The target is the competence/damage-inducible protein CinA C-terminal domain protein from Spirochaetales.

Target sequence: MAKAEILVERLKAAGKFLAAAESCTAGMAADMIARVPGASAVFWGSFVTYTLDAKMKMLGVSRECLQKHGAVSRETACAMAQGALEKSGADFAFSVTGLAGPDGDGSPNPVGLVWIGLARQGIEARAACFHFTGDRNEVRQRAAETAIEELLKYIESTLEKTQQ

Starting minibinder sequence: RAYRVASDFDEEELDEEERKVYEKYAKSNPQIVQVLMLALQMLKDPEVTDKELEQARDWADKEAPDDEEFMKLFNEKMEKLRAMVEEKKRQQ

In silico complex, binder last:
Amino acid sequence: MAKAEILVERLKAAGKFLAAAESCTAGMAADMIARVPGASAVFWGSFVTYTLDAKMKMLGVSRECLQKHGAVSRETACAMAQGALEKSGADFAFSVTGLAGPDGDGSPNPVGLVWIGLARQGIEARAACFHFTGDRNEVRQRAAETAIEELLKYIESTLEKTQQ
Amino acid sequence: RAYRVASDFDEEELDEEERKVYEKYAKSNPQIVQVLMLALQMLKDPEVTDKELEQARDWADKEAPDDEEFMKLFNEKMEKLRAMVEEKKRQQ
């Protein structure tokens, strides 16, 4: 909550927009941003790409990427963030894809593993991976909170470099 | 709890044995590195629980069941973590 307020303030001061791509969080991150008064000045929207087909159709994540790396991977998180950036025209984007549980997906990834992607115009997308503890909804909530925190860190480092 | 286990832009301080695992697996099997990083992050968390240790162990067993050097290093971390959890229980 407090991080979302800081995020909105920093984007508003910079005149920049963000977009989100959410899978397991299914709109939680968008809600955390939207609760902040003034969010409409900086928040373009969120793509809730809950299925593999939605990731391909809404964000242009390739079938090859999903077949080779799976939905919960560095490569897919990067592709989702890049797709959200490109489809929205926003200045920044984040993505969240992971295993909230209680069951896994048959892959070696453990329940609680979540990749968070980060993108901005002109720069190759990057990602970080987190293991969250807790039940399904605790993982979803913590992943959404962490995505906001990671985007805020990314934006702050980017804005500092461009203010010469 | 949130444990950062991989990043394109962060580095963790590693001792010699940990660096050997990183160098051996970072490109060939990054999930082994992620399991190591999970244990390292847990060692910094005074609120780690038995359930969380079990999850970390299950992940390690899936990724490196036959790698004796990795499993020896990982089990040393797990012993320290178990001691931390048991000490926390005694304080409650």

All structures and effects on binding described here are computed, not measured.

How does the binder's p.Val5Leu variant stack up on binding against the starting design, the current lead?

Prediction: Ahead of it. In the binder's first strand, Leu5 keeps valine's backbone hydrogen bond to target Cys129 and its contacts with Cys129 and Phe130, and also reaches target His131. The longer side chain may fill the space better, though binder Tyr3, Lys62 and Glu63 gain contacts too, while Asp8 loses some. This design becomes the current lead.

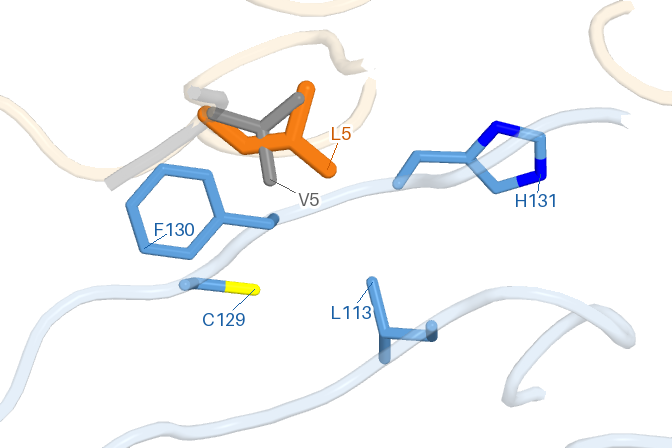
The p.Val5Leu change (old side chain gray, new orange) beside target Leu113, Cys129, Phe130 and His131 (blue). The close-ups each come from a single predicted structure, whose polar contacts are dashed; some don't hold up in repeat predictions, and the text doesn't count them.

Rank p.Glu63Val against the current lead: which binds the target more strongly?

Prediction: Neither; they look equivalent. Glu63, in the binder's third helix, rests against target Pro108, which valine only grazes. A hydrogen bond gained between binder Gln31 and target Asn109 may compensate. Glu63 stays.

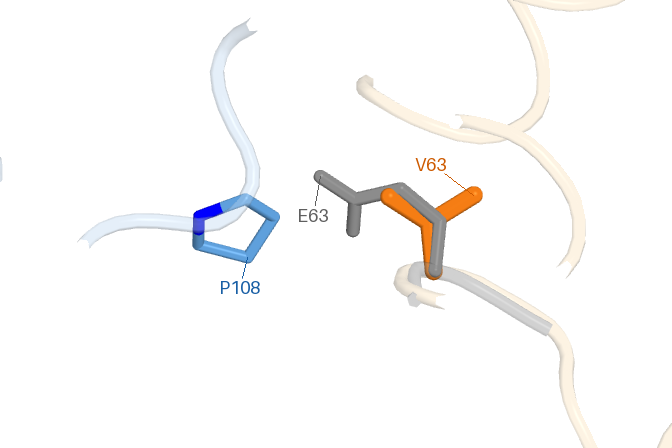
The p.Glu63Val change beside target Pro108.

Does p.Gln34Val compromise recognition of the target?

Prediction: Yes, recognition is compromised. Gln34, in the binder's second helix, hardly reaches target Trp115 and Cys129, whereas valine sits against both. Binder Glu52 loses its packing with target Thr133, but other contacts form, leaving no clear explanation for the decline. The change is dropped.

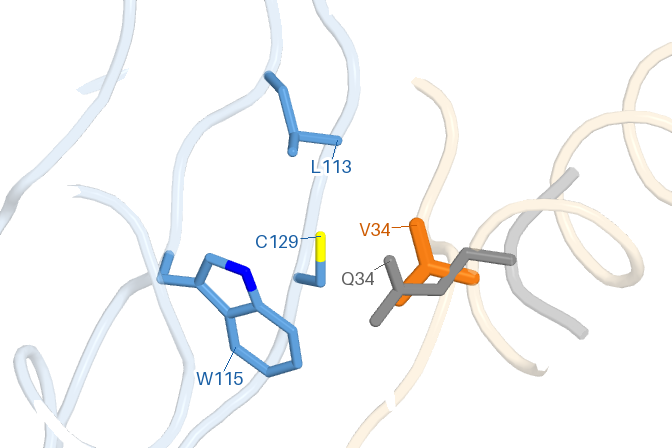
The p.Gln34Val change beside target Leu113, Trp115 and Cys129.

Is binding to the target enhanced by p.Arg4Val?

Prediction: No, essentially unaltered. Valine preserves this binder strand position's contact with target Phe130. It gives up the salt bridge to target Glu150 but also removes a positive charge near target Lys153, and these effects may cancel. Arg4 stays.

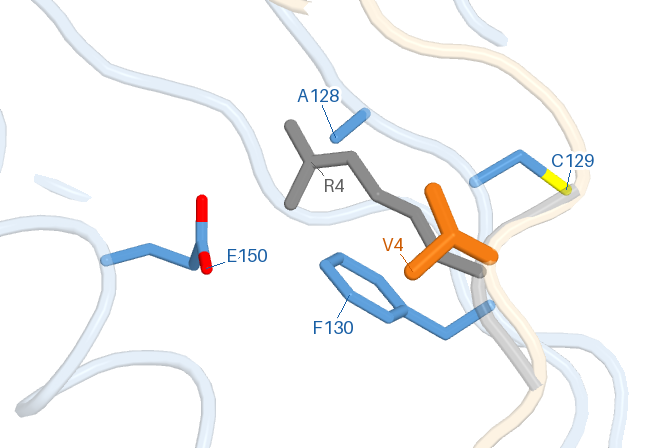
The p.Arg4Val change beside target Phe130 and Glu150.

After p.Trp59Asp, does the binder bind the target more or less avidly?

Prediction: Far less avidly, it seems. Trp59, in the binder's third helix, lies against target Pro110 and Leu113. With aspartate, the binder cannot be placed reliably on the target. A small, charged group is probably a poor substitute for a broad ring on this nonpolar patch. Trp59 stays.

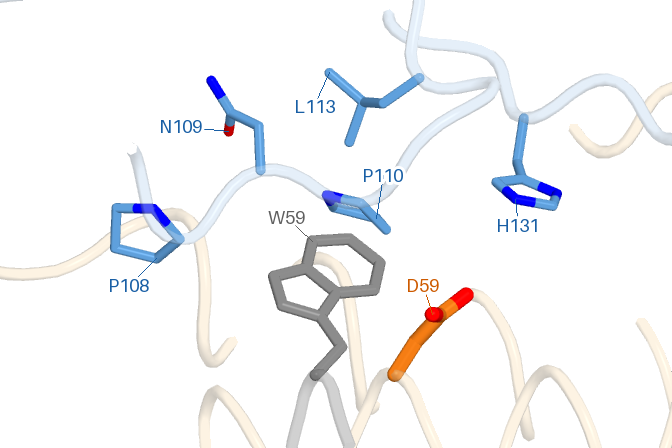
The p.Trp59Asp change beside target Pro108, Pro110 and Leu113.

How does p.Arg1Thr stack up against the current lead on binding?

Prediction: Behind it. At the binder's N-terminus, threonine retains the backbone hydrogen bonds to target Thr133 but loses arginine's close packing with that residue, which may account for the cost. The change is dropped.

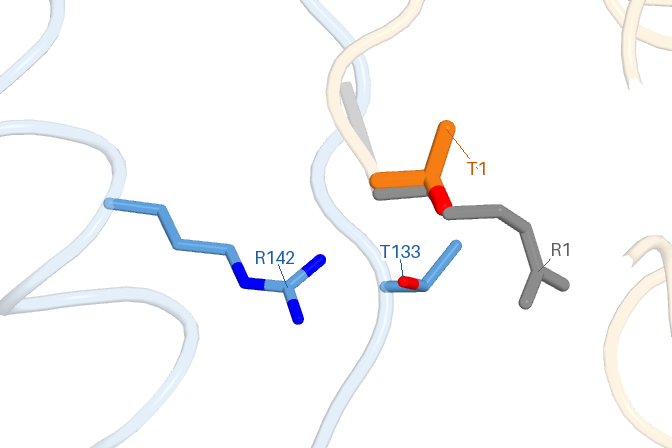
The p.Arg1Thr change beside target Thr133 and Arg142.

Which binds the target more strongly, the p.Trp59Val design or the current lead?

Prediction: The current lead, by a wide margin. Replacing the ring that covers target Pro110 and Leu113 leaves no dependable model of the complex. Valine is nonpolar, so hydrophobicity alone appears insufficient without tryptophan's size and shape. Trp59 stays.

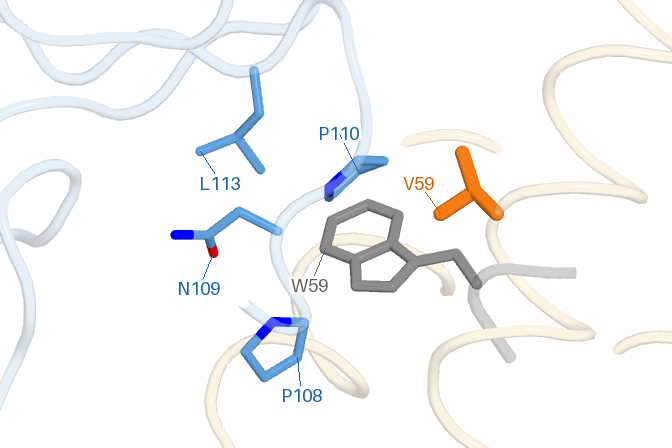
The p.Trp59Val change beside target Pro108, Pro110 and Leu113.

Does p.Gln55Val compromise recognition of the target?

Prediction: No, recognition improves. Gln55, in the binder's third helix, only brushes target His131, while valine nestles against both His131 and Pro110. Binder Trp59 also gains target Pro108, although binder Tyr3 and Leu5 lose their packing with His131. A compact nonpolar group plausibly suits these two rings better than a flexible amide. This design becomes the current lead.

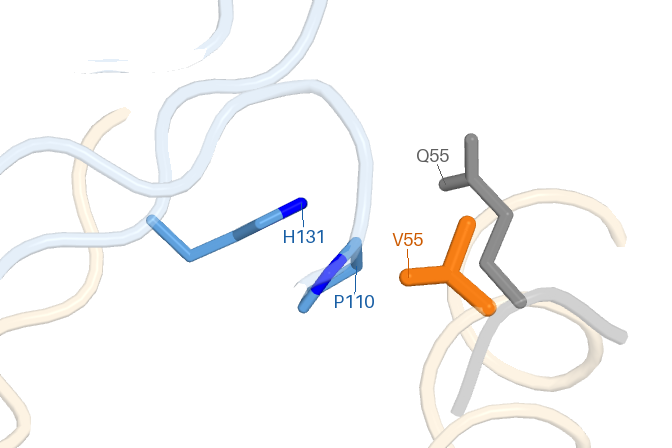
The p.Gln55Val change beside target Pro110 and His131.

With binder Val55 in place, is binding enhanced by p.Glu63Val?

Prediction: No, essentially unaltered. Glutamate and valine both meet target Pro108 here, suggesting that this contact needs no charge. Contacts gained by binder Ser7, Asp8 and Gln31 bring no evident benefit. Glu63 stays.

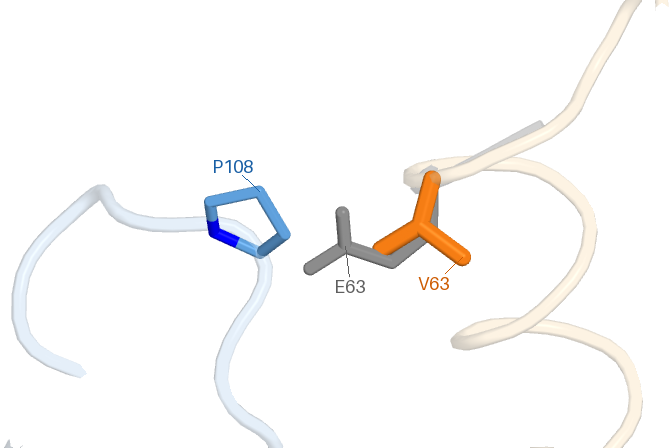
The p.Glu63Val change beside target Pro108.

After p.Gln34Leu, does the binder hold the target more or less avidly?

Prediction: More avidly, it seems. Binder Gln34 now touches target Trp115; leucine keeps that contact and adds Cys129. Binder Gln31 also hydrogen-bonds to target Asn109, and binder Asp8 meets target Arg126. Valine at position 34 reaches the same pair yet fares worse in an earlier background, so leucine's length or shape may matter beyond its nonpolar character. This design becomes the current lead.

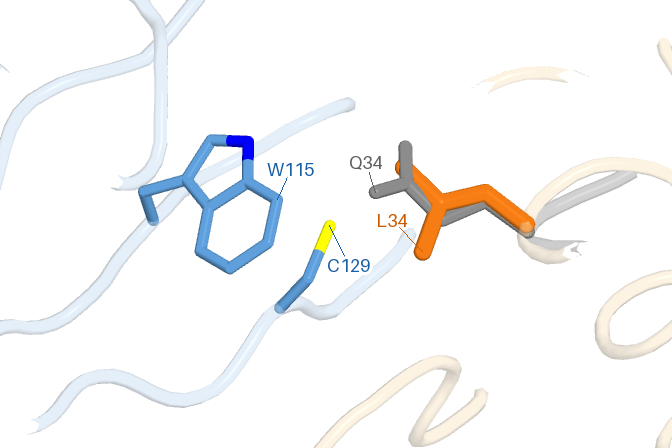
The p.Gln34Leu change beside target Trp115 and Cys129.

How does p.Phe9His compare with the current lead on binding?

Prediction: Roughly level. Phe9, in the loop after the binder's strand, only skims target Glu150. Histidine instead leans on target Arg126 and hydrogen-bonds to it, and binder Ala6 meets target Trp115. The new bond may do little more than replace one to water. Phe9 stays.

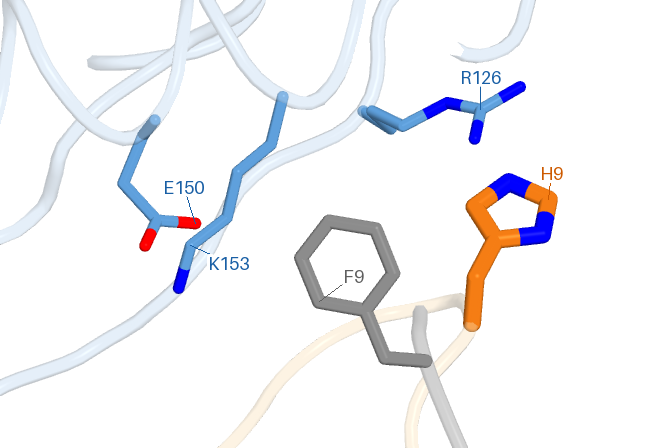
The p.Phe9His change beside target Arg126, Glu150 and Lys153.

Rank the reversion p.Leu5Val against the current lead: which binds more strongly?

Prediction: Neither; they look equivalent. Valine keeps the backbone bond and contact with target Cys129 but loses Phe130, and binder Leu34 slips off Cys129. New contacts from binder Ala6 and Phe9 may compensate. Leucine may also matter less now that it no longer reaches target His131. Leu5 stays.

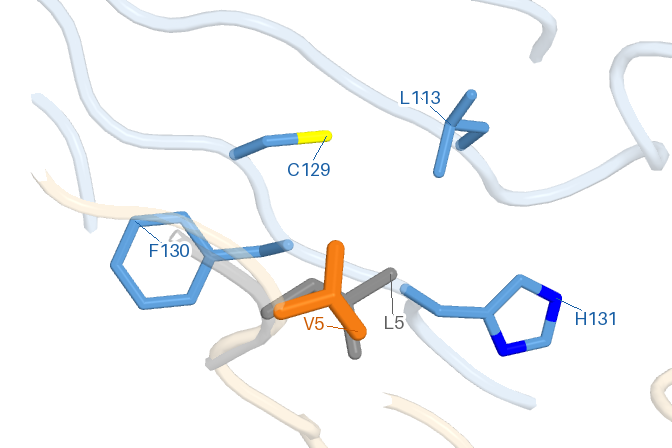
The p.Leu5Val change beside target Cys129, Phe130 and His131.

Does p.Trp59Arg compromise recognition of the target?

Prediction: Yes, severely. Binder Trp59 now spans target Pro108, Pro110 and Leu113, and with arginine the binder's placement becomes uncertain. Arginine is large but flexible and charged, so bulk alone seems unable to replace the aromatic surface. Trp59 stays.

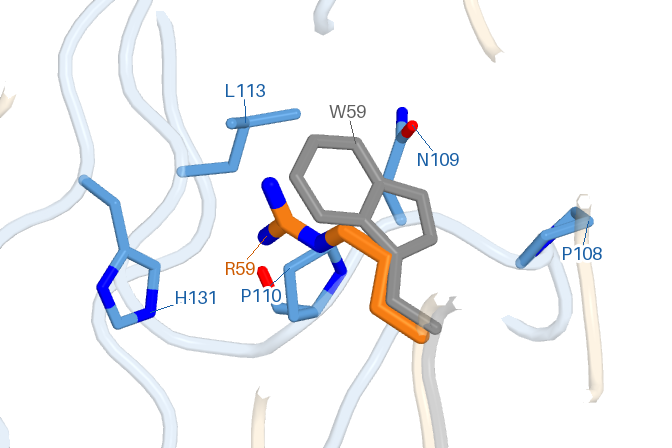
The p.Trp59Arg change, laid onto the earlier design's pose, beside target Pro108, Pro110 and Leu113.

Is binding to the target enhanced by p.Glu63Asp?

Prediction: No, diminished. Aspartate still touches target Pro108, but binder Trp59 loses that residue and binder Gln31 loses its hydrogen bond to target Asn109, while binder Val55 gains target His131. Since valine is tolerated here, the trouble may be a charge held closer to the helix, unsettling nearby contacts. Glu63 stays.

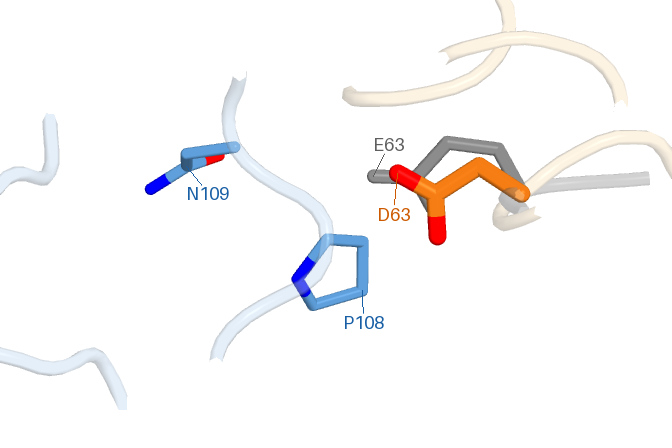
The p.Glu63Asp change beside target Pro108 and Asn109.

After p.Ala2Gln, does the binder bind the target more or less avidly?

Prediction: Apparently neither; binding looks unchanged. In the binder's strand, glutamine keeps alanine's contact with target Phe132 and adds a hydrogen bond to target Arg142. The cost of fixing a flexible side chain in place may offset that bond. Ala2 stays.

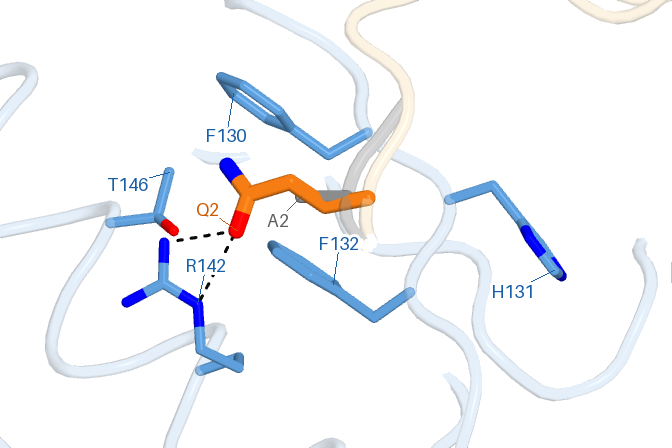
The p.Ala2Gln change beside target Phe132 and Arg142.

With binder Leu34 and Val55 in place, how does p.Arg1Thr stack up against the current lead?

Prediction: Roughly level. Both residues make the same backbone hydrogen bonds to target Thr133. Arginine no longer packs closely with Thr133 in this background, which may be why replacing it now carries no evident cost. Arg1 stays.

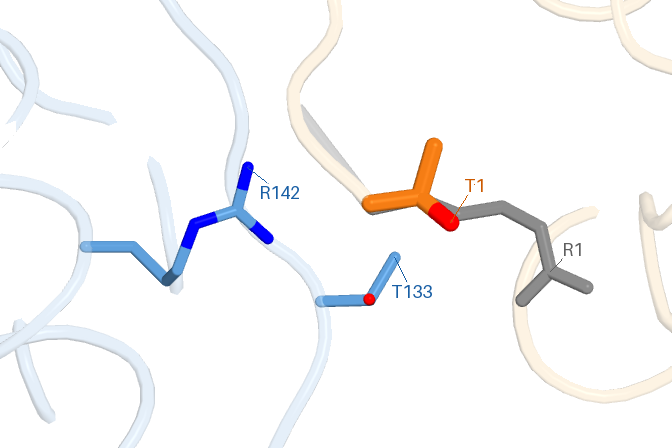
The p.Arg1Thr change beside target Thr133 and Arg142.

Which binds the target more strongly, the p.Asp8His design or the current lead?

Prediction: The current lead. Asp8, in the binder's loop, rests against target Arg126, which histidine scarcely reaches. Losing a negative charge near target Arg126 and Arg74 probably adds to the penalty. The change is dropped.

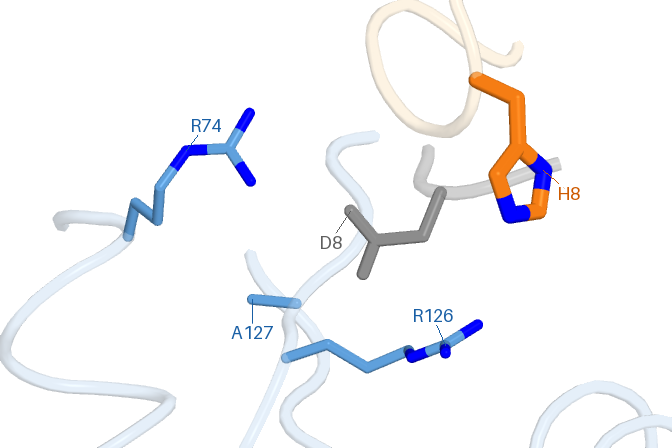
The p.Asp8His change beside target Arg74, Arg126 and Ala127.

The best design overall is p.Val5Leu/p.Gln34Leu/p.Gln55Val, which is predicted to bind far better than the starting design.

Final minibinder sequence: RAYRLASDFDEEELDEEERKVYEKYAKSNPQIVLVLMLALQMLKDPEVTDKELEVARDWADKEAPDDEEFMKLFNEKMEKLRAMVEEKKRQQ

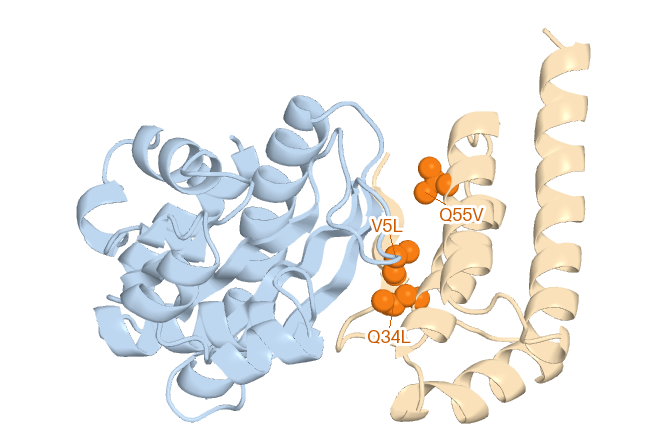
The whole final complex, with the target pale blue, the binder pale orange and the side chains that differ from the start as orange spheres.

For this target, the predictions favor a binder whose N-terminal residues 1, 3, 5 and 6 pair backbone to backbone with target Thr133, His131 and Cys129, supported by nonpolar packing from two helices. Binder position 59 is the most sensitive one tried: it favors tryptophan's broad ring over target Pro108, Pro110 and Leu113. Compact valine suits binder position 55 beside target Pro110, and leucine suits position 34 against target Trp115 and Cys129. Binder position 5 takes an aliphatic side chain, with leucine ahead of valine at first but level in the final background. Aspartate is favored at binder position 8, near target Arg126.

The predictions argue against aspartate, valine or arginine at binder position 59 above all, and also against valine at 34, aspartate at 63 and histidine at 8. Threonine at position 1 is at best neutral. Valine is tolerated at 4 and 63, and the extra hydrogen bonds from positions 2 and 9 bring no predicted gain.